Client: The target is an insertion element protein from Actinomycetota.

Target sequence: MSERAVPFHCPYCGEEDLRPHEVLSENGEVHSPHGTWECRACLRAFSLKMLGLVRPSTAAPGAPS

Starting minibinder sequence: SLPVELLDARRISKDIVEIRLRNKGKPVIVYNELFDANGNIVSAKLVILQKGDQIVDMKGKGAKTVRIYVFWSDKPDPDRSKAPLVADVPIN

Here is the predicted structure of the unmutated complex.
């Protein structure tokens, strides 16, 4: 049985149609800098950045440590 | 070679395109774009792709081609200019 892939959602409205946010450079060239995305439902633009891994909690019952 | 392979991209109705992908490695982020005959983007979907075979359903009315990129991690900071291209093919 094939599983469905889990989509990212807009953090503001929850919709799934996220596209790279494109800007015009001063040369008139289009690019998508800075890892920026835009939601095509609510039209908000935002950046996504993974900051690193956090330590797992060692206090949780049953959690591996 | 990339850990992600396009198995099939097919139209299942006038409104829906089904994309089947295989990931041979650890979880990655995959970005899917659908285009119409004029080269205009119709829809896009950003997914976390687990190891194994998975389906991505996309709104695809009028779509003719699909372009798929992979990012090497499950991090939410994808930079398409550095992302390998998995496929750029017609929808069946």
């Amino acid at each position: 049985m094939s599983e469905r892939a889990v989509p990212f959602h807009c953090p503001y409205c929850g919709e799934e149609d996220l596209r790279p946010h494109e800007v015009l450079s001063e040369n008139g060239e289009v690019h998508s800098p800075h890892g920026t995305w835009e939601c095509r439902a609510c039209l908000r633009a935002f950046s996504l950045k993974m900051l690193g891994l956090v330590r797992p909690s060692t206090a949780a019952p049953g959690a591996p440590s | 070679s990339l850990p992600v392979e396009l198995l099939d991209a097919r139209r299942i109705s006038k409104d829906i395109v089904e994309i089947r992908l295989r990931n041979k490695g650890k979880p990655v982020i995959v970005y899917n774009e659908l285009f119409d005959a004029n080269g205009n983007i119709v829809s896009a979907k950003l997914v976390i792709l687990q190891k194994g075979d998975q389906i991505v359903d996309m709104k695809g009315k009028g779509a003719k081609t699909v372009r798929i990129y992979v990012f090497w991690s499950d991090k939410p900071d994808p930079d398409r200019s550095k992302a390998p291209l998995v496929a750029d093919v017609p929808i069946n």

Consultant: Every structure and every effect on binding here is a computed prediction, not a measurement.

Client: Gain, loss or no change from the binder mutations F71I and R80Y?

Consultant: A predicted gain, so this mutant becomes the template, the design that further mutations build on. Both positions are in loops. F71 has no stable target contact, whereas I71 rests against target W37. Y80 gives up the arginine's packing on target P20 and salt bridge to E22, and only grazes S32. Binder P78 also leaves W37. The new hydrophobic contact may outweigh those losses, but neither mutation can be credited alone.

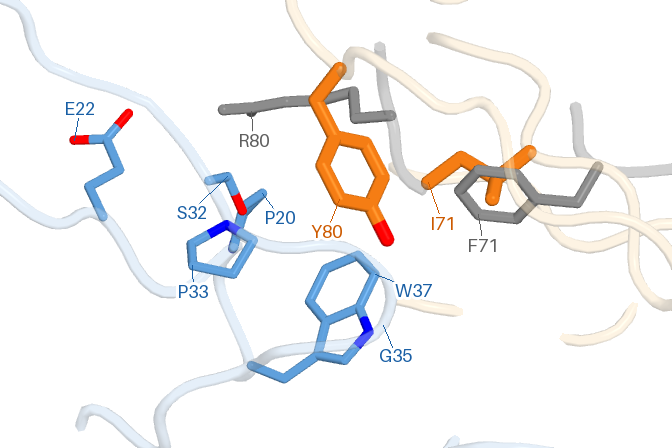
R80Y and F71I, with old side chains gray, new ones orange, and target P20, E22, S32, P33, G35 and W37 blue. Only one of the repeated predictions is pictured each time, with dashes for its possible hydrogen bonds; the text counts only contacts that most of the models share.

Client: Is Q54H with D79T bad news for binding?

Consultant: Yes, the prediction is bad news, and the template stays. In strand 5, Q54 lies against target E3 and A5; histidine trades that packing for a hydrogen bond to the E3 backbone. In strand 8, T79 loses the aspartate's faint touch on target H34. Either change could be responsible.

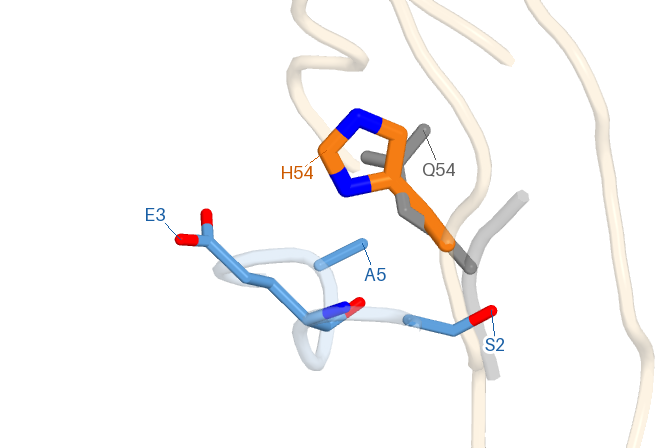
Q54H beside target S2, E3 and A5.

Client: Would the D79Y mutant bind more weakly than the template, or more strongly?

Consultant: More weakly, by prediction. Tyrosine packs against target H34, which the aspartate hardly reaches, but binder Y31 loses its packing on target R19, and binder K45 its packing on target E16. Accommodating the ring may shift the binder at the expense of contacts elsewhere.

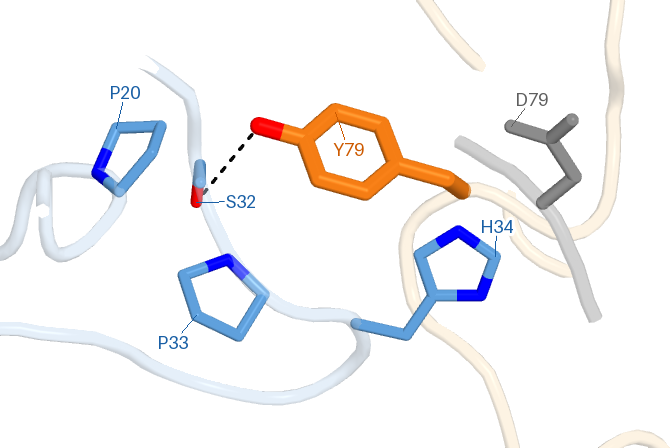
D79Y near target P20, S32, P33 and H34, with the old binder laid onto the new pose.

Client: Gain, loss or no change from I12V?

Consultant: No real change is predicted, and the template keeps I12. Neither side chain at this strand 1 position has a lasting contact with the target, so removing a methyl group probably matters little to the interface.

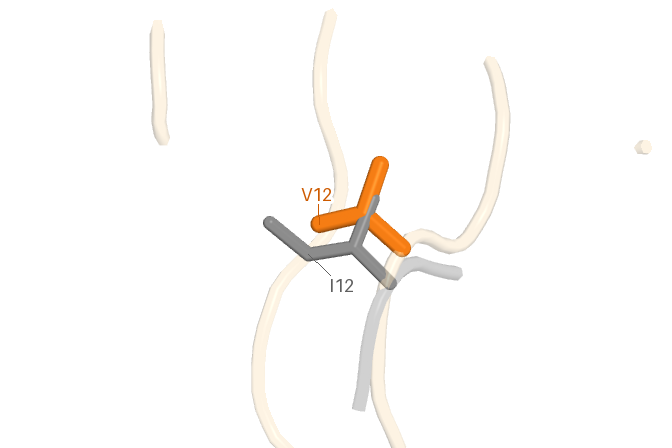
I12V, with no target residue close enough to draw.

Client: Is I29L bad news?

Consultant: Yes, binding is expected to weaken. I29 in strand 3 sits against target F8, while leucine only brushes it, and binder K45 loses its packing on target P7. The two side chains are equal in size but branch differently, which suggests that shape matters beside F8 as well as hydrophobicity.

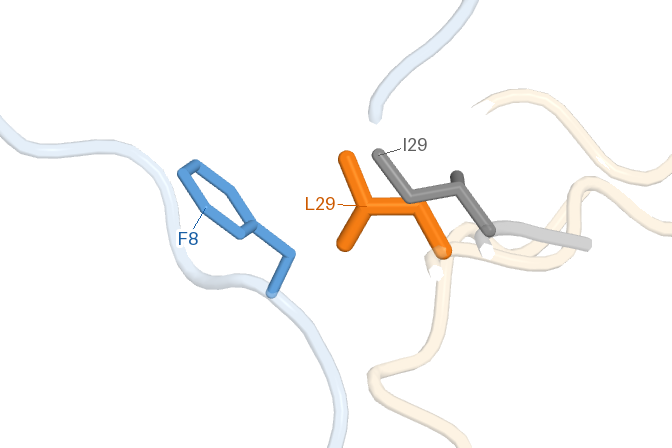
I29L beside target F8.

Client: Would L46F with D53E make binding weaker or stronger?

Consultant: Weaker, as modelled. In strand 4, F46 keeps the leucine's backbone hydrogen bond with target F8 and its packing on F8 and W37, and also reaches L18, R19 and P20. However, binder Y31 comes off target R19 and W37, so the new ring may be crowding out a useful neighbour. Position 53 in strand 5 skims target S2 and E3 either way, though its share cannot be separated.

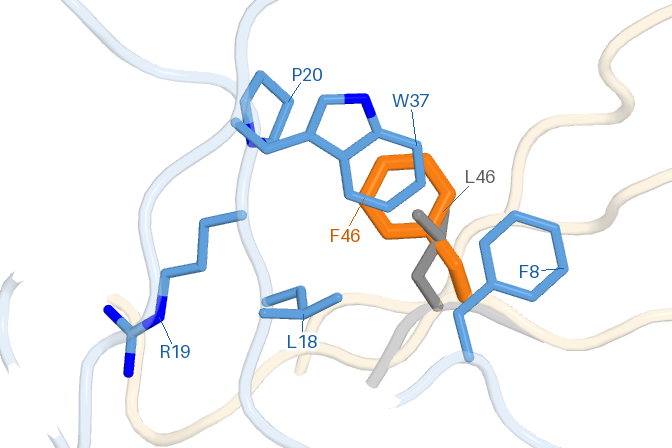
L46F among target F8, L18, R19, P20 and W37.

Client: Gain, loss or no change from I29V with D79L?

Consultant: A computed loss. V29 still meets target F8, L79 turns a glancing contact with target H34 into packing, and binder W72 gains contact with F8. These contacts do not explain the result.

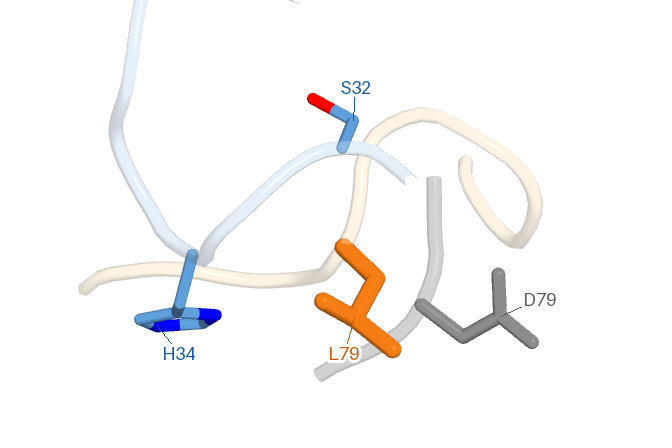
D79L beside target S32 and H34.

Client: Is Q54F with Y80P bad news for the binder?

Consultant: Yes, very bad news in the prediction. The mutant has no reliable placement on the target, so its contacts cannot be read. In the template, Q54 packs against target E3 and A5, and Y80 grazes target S32. A bulky ring in strand 5 or a proline constraining the loop could each upset the fit.

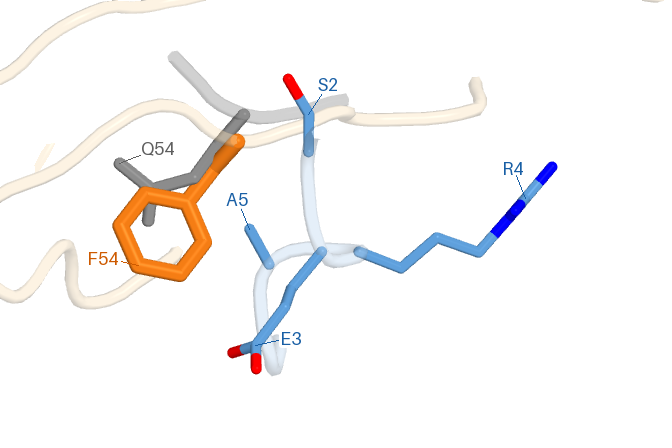
Q54F with target S2, E3, R4 and A5.

Client: Would Y31W bind more weakly or more strongly?

Consultant: Far more weakly, the prediction says, with no trustworthy bound arrangement. Y31 in strand 3 nestles against target R19, P20 and W37. Tryptophan is also aromatic, but its larger ring system probably does not fit that space.

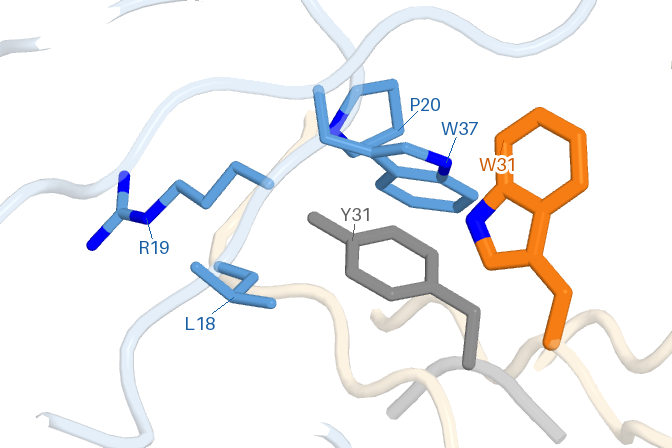
Y31W with target L18, R19, P20 and W37.

Client: Gain, loss or no change from Y80P alone?

Consultant: A predicted loss. A light touch on target S32 becomes a light touch on P20, and binder P78 regains target W37, so the contacts offer no clear cause. The loss is smaller than with Q54F included, which suggests that the phenylalanine adds damage in that pair.

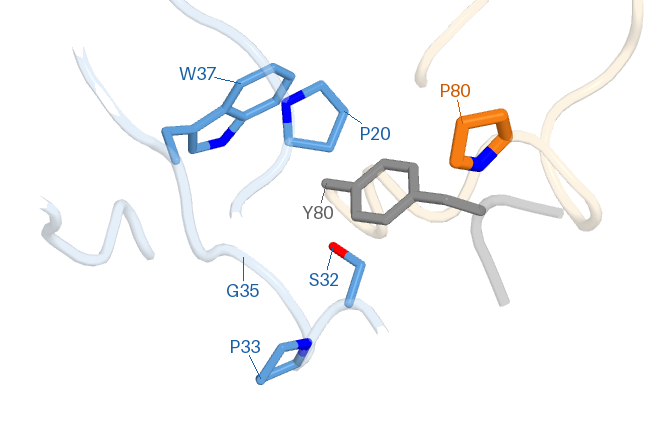
Y80P near target P20, S32, P33, G35 and W37.

Client: Is P78G with A83P bad news?

Consultant: Yes, modelled binding falls. P78 in strand 8 packs against target H34 and hydrogen-bonds to it through the backbone; glycine holds neither contact. Loop position 83 has no settled target contact before or after. Losing the ring and rigidity of P78 is a plausible cause, although A83P may contribute.

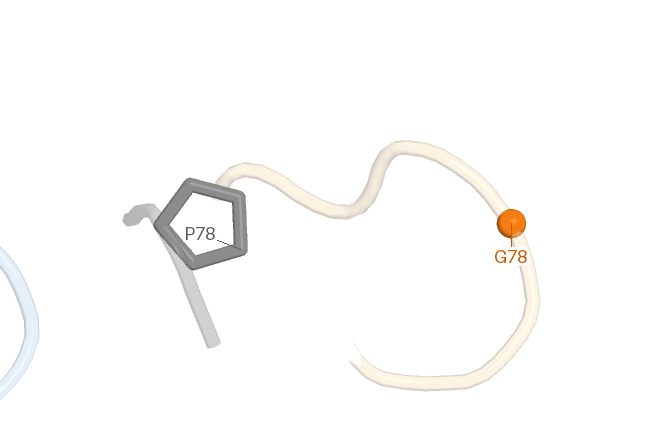
P78G, with the old binder laid onto the new pose and no target residue close enough to draw.

Client: Weaker or stronger with S73D and P78D?

Consultant: Much weaker, by prediction, and the binder's position becomes uncertain. S73 in strand 7 has no persistent target contact, while P78 engages target H34. The mutations remove the proline ring and add negative charge to an already acidic stretch, which may disturb its shape. Their effects cannot be told apart.

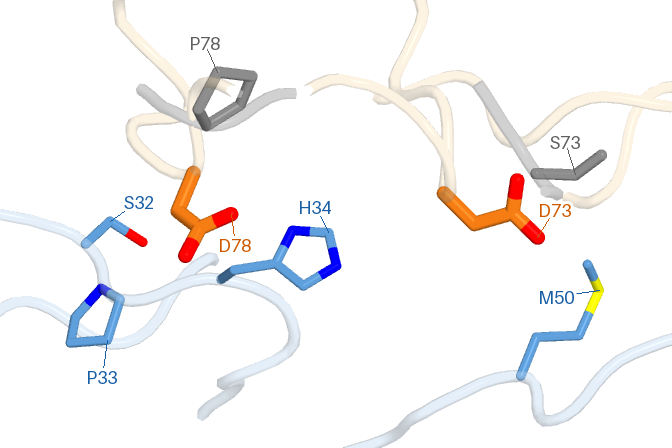
P78D and S73D with target S32, P33, H34 and M50.

Client: Gain, loss or no change from I29F with I48T?

Consultant: A computed gain, and both mutations enter the template. F29 keeps the contact with target F8, now between aromatic rings. In strand 4, T48 retains the backbone hydrogen bond with target V6 but drops the isoleucine's packing on F8. Elsewhere, binder P76 meets target M50, and binder D77 packs against target K49 and hydrogen-bonds to the M50 backbone. The smaller threonine may make room for the ring, but the gain belongs to the pair.

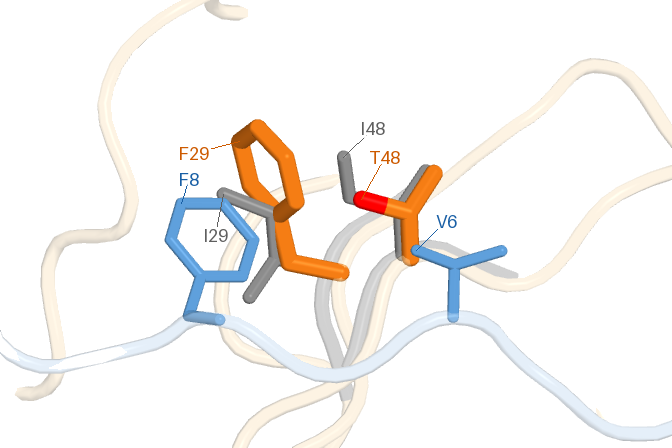
I48T and I29F beside target V6 and F8.

Client: Is A44I with T48S bad news?

Consultant: Yes, a large loss is predicted, with no dependable pose to inspect. Both positions lie in strand 4. In the template, A44 packs against target R19 and its backbone hydrogen-bonds to target D17, while T48 pairs with the target V6 backbone. Isoleucine may be too bulky for that close approach, and serine favors a strand less than threonine does. Either could loosen this edge.

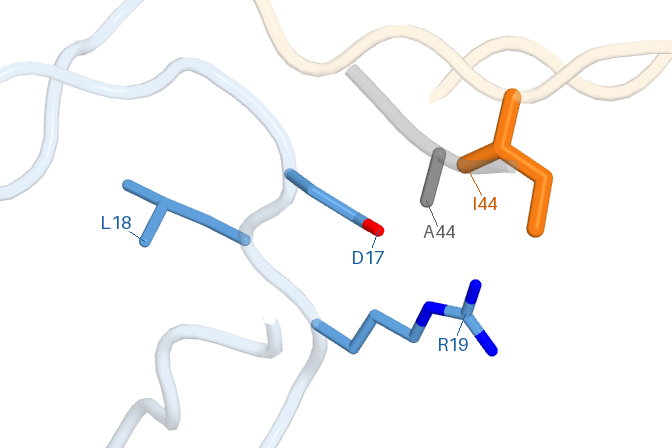
A44I with target D17, L18 and R19.

Client: Would P76G bind more weakly than the template, or more strongly?

Consultant: More strongly, as modelled, so it becomes the template. This loop proline rests on target M50, which glycine scarcely touches, but binder Y80 now packs against target W37. A more flexible backbone may let the neighbouring segment settle better on the target.

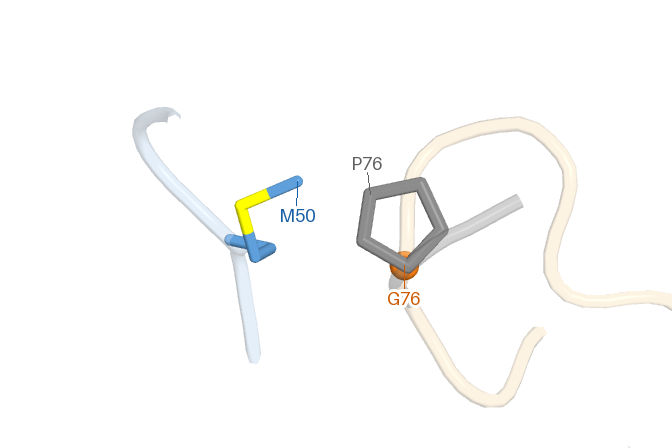
P76G beside target M50.

Client: Gain, loss or no change from I41D with A44H?

Consultant: An expected loss. Loop residue I41 leans on target R19, whereas aspartate forms no lasting contact despite its complementary charge. H44 still packs on R19 and hydrogen-bonds to target D17, though the alanine's backbone bond is gone. Binder K45 loses its packing on target E16, as does binder P78 on target W37. R19 may be better served here by nonpolar packing along its side chain, but the bulk of H44 could also be to blame.

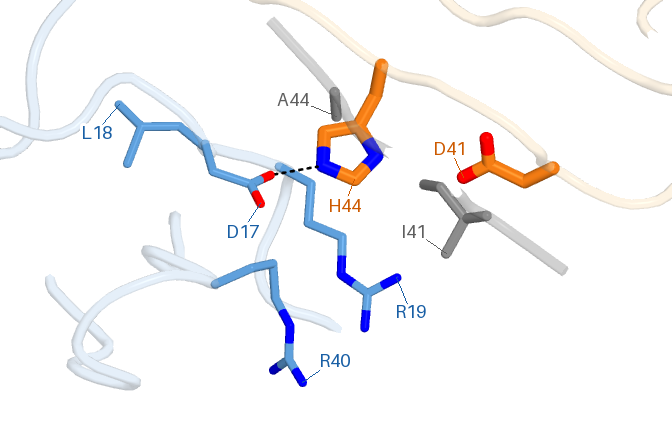
A44H and I41D near target D17, L18, R19 and R40.

Client: Is F35Y with D79T bad news?

Consultant: No, the prediction is good news, and both are carried forward. Position 35 in strand 3 has no stable target contact with either ring. T79 keeps the packing on target H34 and exchanges the aspartate's hydrogen bond to H34 for one to the target G35 backbone. Binder D74 now packs against and hydrogen-bonds to H34, and binder Y80 packs on target S32. D79T also appears in the losing pair with Q54H, so its value may depend on its surroundings, and F35Y may help indirectly.

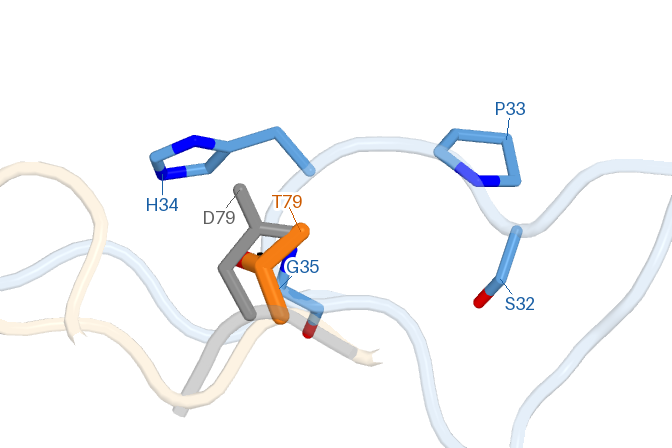
D79T beside target S32, P33, H34 and G35.

Client: Would I71W bind more weakly or more strongly?

Consultant: Far more weakly, by prediction. Tryptophan loses the isoleucine's contact with target W37. Binder Y31 and I41 both leave target R19, and binder A44 loses its backbone bond to target D17. A new salt bridge from binder E18 to target R4 does not compensate. Neither phenylalanine nor tryptophan at 71 holds W37, which suggests that a compact aliphatic side chain fits better.

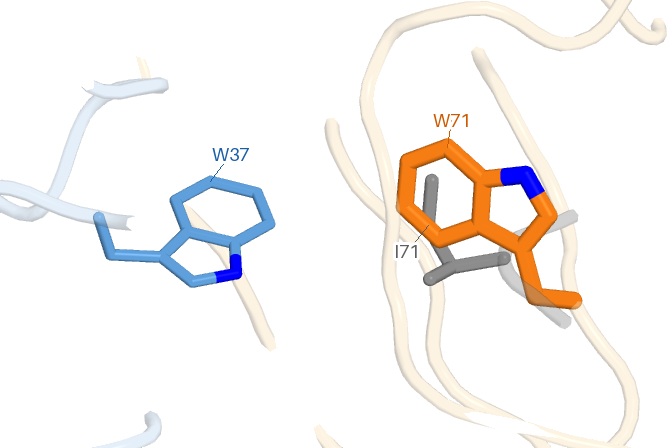
I71W with target W37, the old binder laid onto the new pose.

Client: Which design is best overall?

Consultant: The template carrying I29F, F35Y, I48T, F71I, P76G, D79T and R80Y. Its predicted binding is far better than the starting design's, and its interface is modelled with confidence.

Final sequence: SLPVELLDARRISKDIVEIRLRNKGKPVFVYNELYDANGNIVSAKLVTLQKGDQIVDMKGKGAKTVRIYVIWSDKGDPTYSKAPLVADVPIN

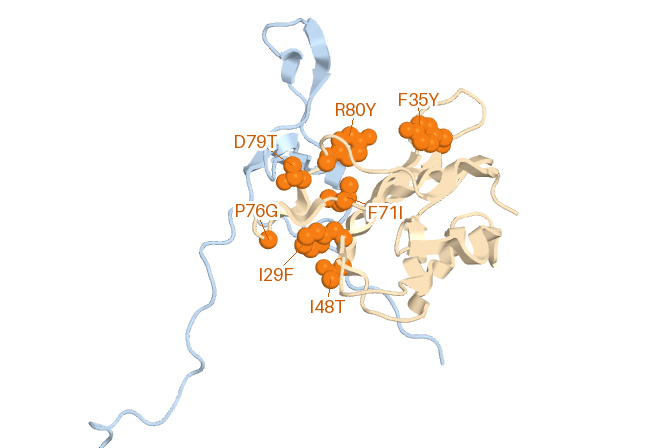
The whole final complex, with the target pale blue, the binder pale orange, and side chains that differ from the start as orange spheres.

Client: What does this target want from a binder?

Consultant: The predictions favor backbone pairing along the target's N-terminal stretch: binder I55 with target E3 and A5, T48 with target V6, and L46 with target F8. Binder V47 and Q54 pack alongside, and salt bridges join binder D57 to target R4 and binder K45 to target E16.

They also favor closely fitted packing around target F8, R19 and W37. On the binder, that means phenylalanine at 29 together with threonine at 48, tyrosine at 31, leucine at 46, isoleucine at 41 and 71, and a small alanine at 44. Toward target H34, G35, W37 and L48 to M50, the preferred binder segment has a flexible G76, a rigid P78, hydrogen-bonding D74, D77 and T79, and an aromatic Y80.

They disfavor tryptophan at binder positions 31 and 71, leucine at 29, tyrosine at 79 and proline at 80. Paired mutations also argue, less directly, against larger residues at 44, rings at 46 or 54, and replacing P78. Extra contact at one position tends not to pay when it costs Y31 its place against target R19.